A surface crowded with carboxylates poses a chemical problem, because any binder that covers them must make up for the water it displaces. The site considered here, on a DUF1828 domain-containing protein from Listeriaceae, mixes such acidic groups with nonpolar side chains, and the binder is a nanobody.

Target sequence: MELLKALDKIEEALIESHSIDIQLNKIQLNLIYPDNGEKATLIFRKVSTFYFVNGYEDSRYATSDYEYGEKRELLSIVYGNSRNQSLLIKAKDRFYNGFDATFNFTLEFMEGLLLIEADEIEINDCKFENLI

Starting nanobody: EVQLVESGGGLVQAGGSLRLFCAASGFTVSEYKMAWLRQAPGKRREWVALILRRGYKHYAKSVKDRFTISRDNAKNTVSLQMNSLKPEDTAIYFCAKVERLYPPEENSWGQGTQVTVSS

Residues are numbered sequentially along each chain, without antibody conventions. Every structure and outcome below is a computed view of the interface, and none is a laboratory measurement. Each candidate is compared with the parent sequence, the best design up to that point.

The first candidate has tyrosine in place of His58 in CDR2 and, in CDR3, isoleucine in place of Leu101 and arginine in place of Tyr102. His58 hydrogen-bonds to target Glu73, while the other two bond through their backbones to target Glu108. When binding is examined, the prediction is parity with the parent sequence, which stays. The Glu73 bond disappears, but both backbone bonds survive.

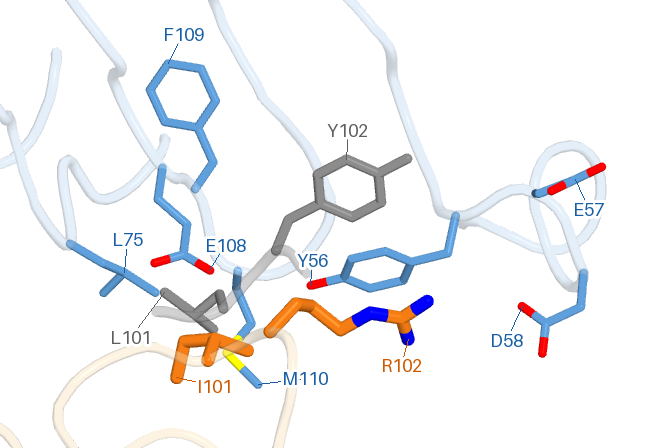
Arginine in place of Tyr102 and isoleucine in place of Leu101 near target Tyr56, Leu75 and Glu108, with old side chains gray, new ones orange and target residues blue. Only one of the repeated predictions is pictured each time, with dashes for its possible hydrogen bonds; the text counts only contacts that most of the models share.

Next come arginine in place of Tyr56, lysine in place of Glu99 and glutamate in place of Pro104. Binder Tyr56, in CDR2, touches target Glu12, Pro34 and Asp35; the two CDR3 residues make little contact. Against the target, this form is predicted to perform better, and it becomes the parent sequence. The binder shifts, and Arg56 forms a salt bridge with target Glu73. Charge complementarity probably helps, although the three effects are not separated here.

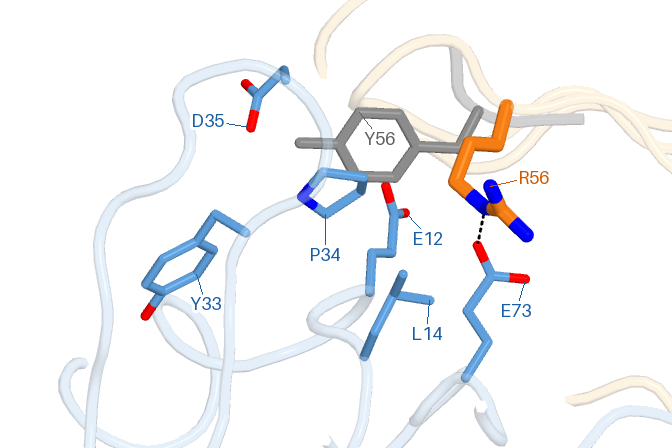
Arginine in place of binder Tyr56, beside target Pro34, Asp35 and Glu73.

Arginine in place of Leu52 is paired with threonine in place of Arg100. The CDR2 leucine lies against target Glu12, Glu73 and Leu75, and Arg100 against target Val78 and Glu108. Modelling suggests that the pair greatly hinders recognition. Arg52 bridges to Glu73, but binder His58 and Lys33 lose hydrogen bonds, so the added charge may displace existing partners.

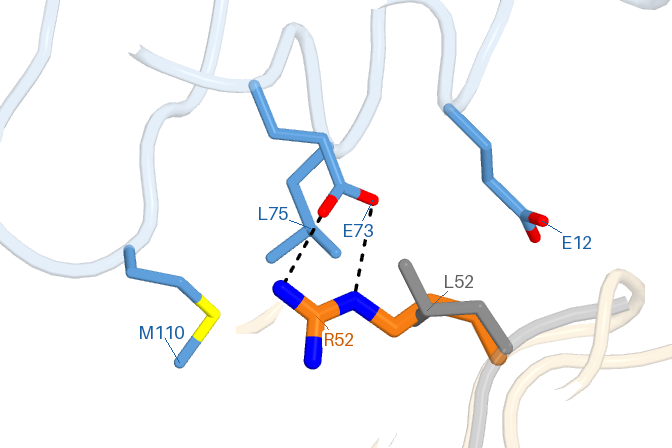
Arginine in place of Leu52, among target Glu12, Glu73 and Leu75.

Another candidate carries valine in place of His58, which bonds to target Glu73, and alanine in place of Leu101, which rests on target Leu75 and Glu108. Modelled in complex, it appears a weaker binder. The pose moves and Ala101 keeps its contacts, while Val58 cannot hydrogen-bond to Glu73, one plausible cost.

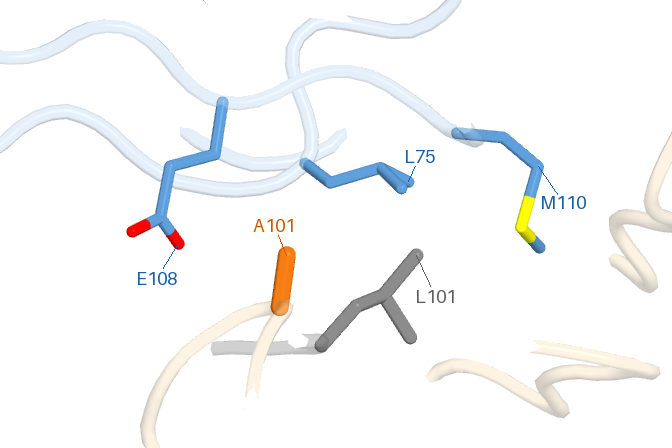
Alanine in place of Leu101, near target Leu75, Glu108 and Met110.

Histidine in place of Tyr102 alters a residue whose backbone bonds to target Glu108. In the computed complex, this variant binds about as favorably as the parent sequence and is not retained. The backbone bond persists, and a new contact with target Tyr56 seemingly adds little.

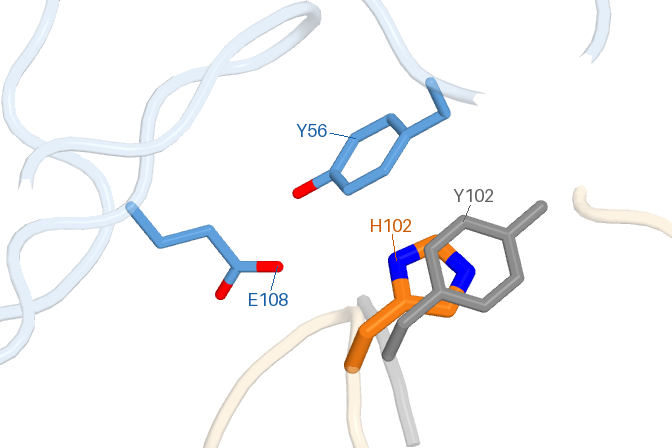
Histidine in place of Tyr102, with target Tyr56 and Glu108.

Isoleucine in place of Leu101 reshapes the side chain lying on target Leu75 and Glu108. Predicted binding holds steady, leaving the parent sequence unchanged. The isomer preserves the Leu75 contact and the backbone bond, which may be all that is needed.

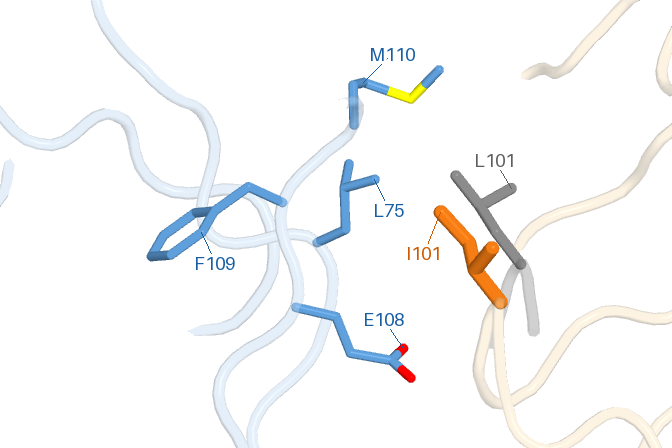
Isoleucine in place of Leu101, beside target Leu75 and Glu108.

Histidine in place of Leu52 changes the contact with target Glu12, Glu73 and Leu75. The computed result is a large loss of binding. No reliable arrangement of the complex emerges, so it is only an inference that a polar ring suits this spot poorly.

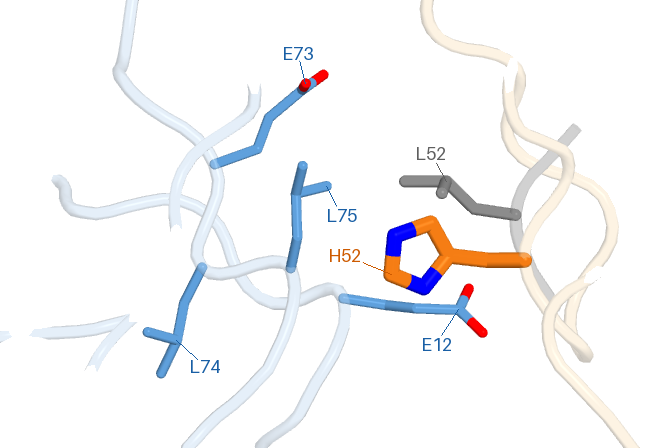
Histidine in place of Leu52, with target Glu12, Glu73 and Leu75.

Histidine in place of Tyr102 now accompanies phenylalanine in place of Pro103. The tyrosine backbone bonds to target Glu108, and the proline has no lasting partner. This form is expected to outperform the parent sequence, and both replacements are carried forward. His102 adds a side-chain hydrogen bond to Glu108 and touches target Met110, while Phe103 finds no stable contact. Since histidine alone is neutral, replacing proline may help by letting the loop settle differently.

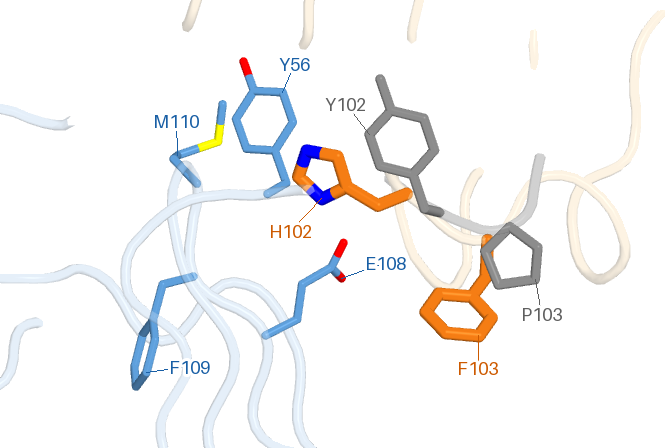
Histidine in place of Tyr102 and phenylalanine in place of Pro103, near target Glu108 and Met110.

The following candidate combines asparagine in place of Lys33, tyrosine in place of Arg54 and methionine in place of His58. Lys33, in CDR1, engages target Glu11 and Leu75; Arg54 reaches target Lys9, Glu12, Tyr33 and Asp35; His58 bonds to target Glu73. Our model suggests severely impaired recognition and cannot place the binder with confidence. Removing several partners of acidic groups together may be responsible.

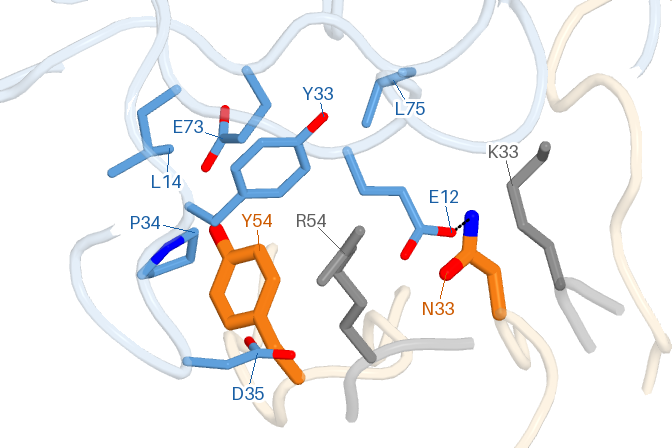
Tyrosine in place of Arg54 and asparagine in place of Lys33, with target Glu12, Asp35 and Leu75.

Valine in place of Leu101 shortens a side chain touching target Leu75 and Met110. The modelled variant seems no different as a binder, and leucine stays. Valine still reaches Leu75 and keeps the backbone bond to target Glu108, again suggesting a tolerant position.

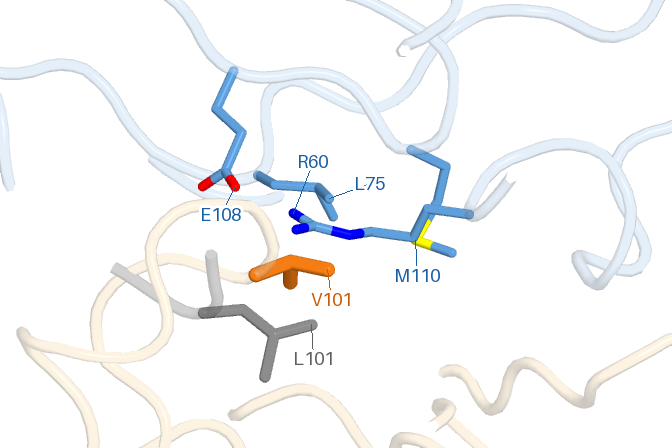
Valine in place of Leu101, near target Leu75, Glu108 and Met110.

Tyrosine in place of Arg56 restores the starting residue where arginine touches target Pro34 and pairs with Glu73. In the computed complex, this variant binds less favorably. Tyrosine keeps the Pro34 contact and bonds to the backbone of target Asp35, which apparently does not repay the lost salt bridge.

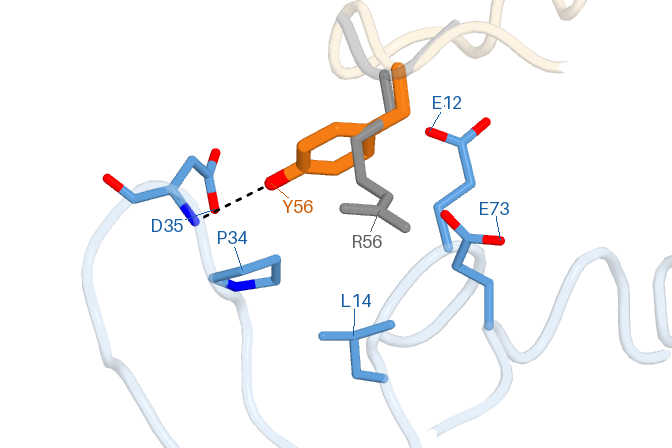
Tyrosine in place of Arg56, beside target Pro34, Asp35 and Glu73.

Isoleucine in place of Leu50, histidine in place of Leu52 and isoleucine in place of Lys99 come together. Leu52 sits on target Glu12 and Leu75, whereas the others only graze the surface. Predicted binding drops sharply. His52 hydrogen-bonds to target Glu12 and Glu73, but binder Arg54 loses its hold on Glu12. Given its effect alone, histidine is the likeliest cause.

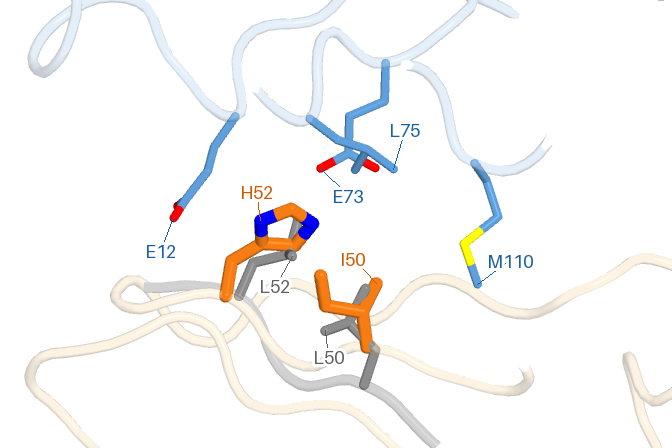
Histidine in place of Leu52 and isoleucine in place of Leu50, with target Glu12, Glu73, Leu75 and Met110.

Histidine in place of Arg53 is combined with lysine in place of His102. Arg53, in CDR2, bridges to target Asp8, Glu11 and Glu12, and His102 engages target Glu108 and Met110. The predicted result is a loss relative to the parent sequence. Backbone bonds to Glu12 and Glu108 remain, but the salt bridges and the side-chain bond to Glu108 vanish, and either change could matter.

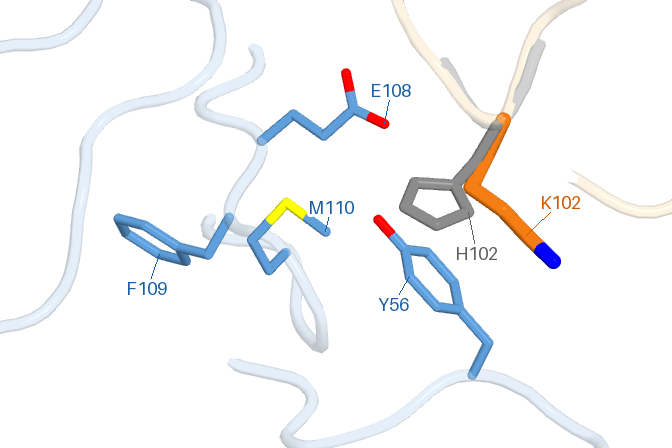
Lysine in place of His102, near target Tyr56, Glu108 and Met110.

Tyrosine in place of Arg54 is then tested alone, at a residue that pairs with target Asp35 and hydrogen-bonds to target Lys9 and Glu12. This form is predicted to perform better and becomes the parent sequence. The ring lies across target Glu12, Tyr33, Pro34 and Asp35, and binder Lys33 gains a salt bridge to Glu12. Aromatic packing seems worth more here than charge.

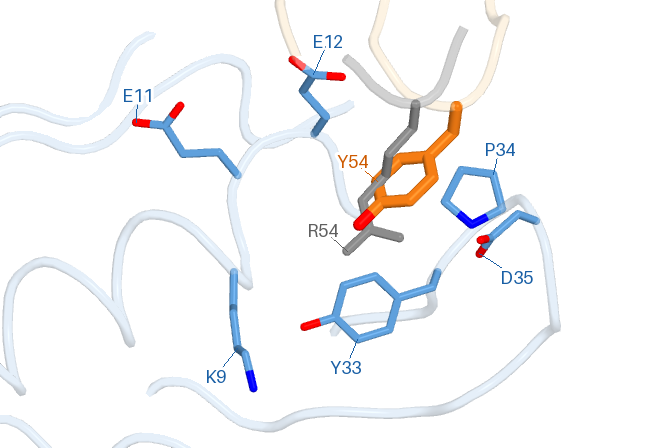
Tyrosine in place of Arg54, among target Glu12, Tyr33, Pro34 and Asp35.

Tyrosine in place of His58 enlarges a residue that now hydrogen-bonds to target Asp65 and Glu73 and touches Tyr66 and Met110. Modelling suggests that this hinders recognition. Tyr58 keeps the Glu73 bond but loses Asp65 and Tyr66, and binder Tyr54 and Arg56 shed contacts, perhaps because the larger ring disturbs CDR2.

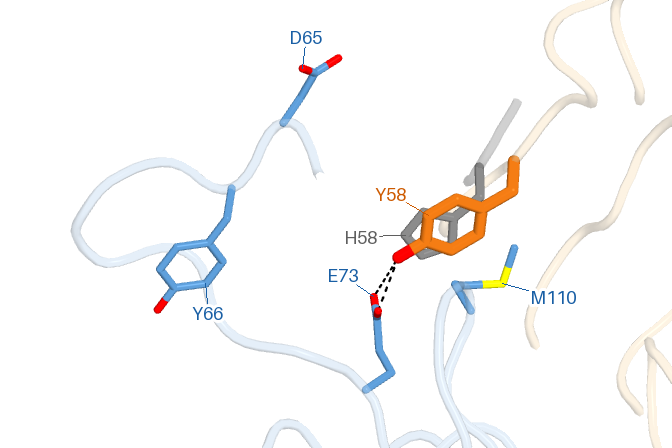
Tyrosine in place of His58, with target Asp65, Tyr66, Glu73 and Met110.

Tyrosine in place of His58, the partner of target Asp65 and Glu73, is also paired with isoleucine in place of His102, which contacts target Tyr56, Glu108 and Met110. Modelled in complex, this candidate appears a weaker binder. The pose shifts and Ile102 reaches target Leu113, but binder Tyr54 and Arg56 again lose packing, which new salt bridges elsewhere apparently fail to offset.

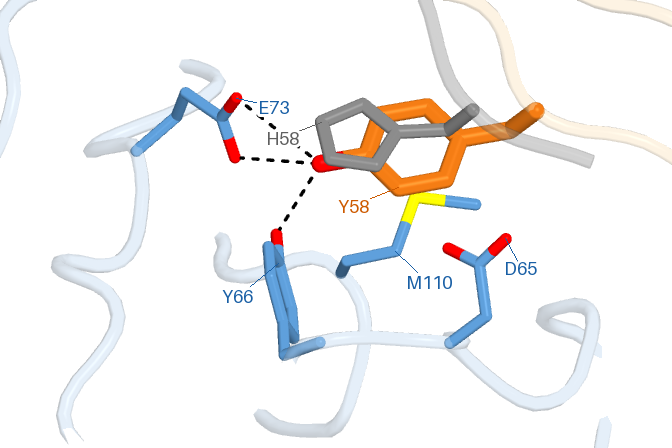
Tyrosine in place of His58 in the paired candidate, near target Asp65, Tyr66 and Glu73.

The best design overall carries Tyr54, Arg56, Lys99, His102, Phe103 and Glu104. It is predicted to bind far better than the start, with a confidently modelled interface.

Final sequence: EVQLVESGGGLVQAGGSLRLFCAASGFTVSEYKMAWLRQAPGKRREWVALILRYGRKHYAKSVKDRFTISRDNAKNTVSLQMNSLKPEDTAIYFCAKVKRLHFEEENSWGQGTQVTVSS

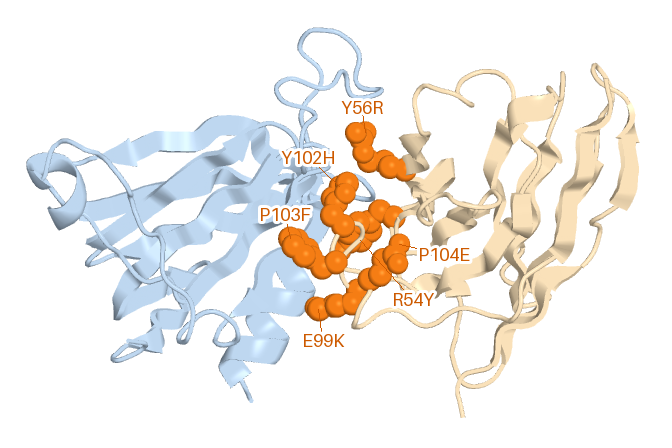
The final complex, with the target pale blue, the binder pale orange and side chains that differ from the start as orange spheres.

The predictions favor an interface carried largely by CDR2, with positive charge placed selectively. Binder Arg56 pairs with target Glu70 and Glu73, while Lys33 and Arg53, neither replaced alone, meet the acidic cluster around target Glu12. Position 52 prefers leucine against target Leu75, position 54 tyrosine over target Tyr33 and Pro34, and position 58 histidine between target Asp65 and Glu73. CDR3 holds target Glu108 through its backbone, with leucine, isoleucine or valine acceptable at 101 and histidine at 102 favored together with Phe103. The predictions argue against polar or charged residues at 52, against tyrosine at 56 or, in the final setting, at 58, and against stripping away several partners of the target's carboxylates at once.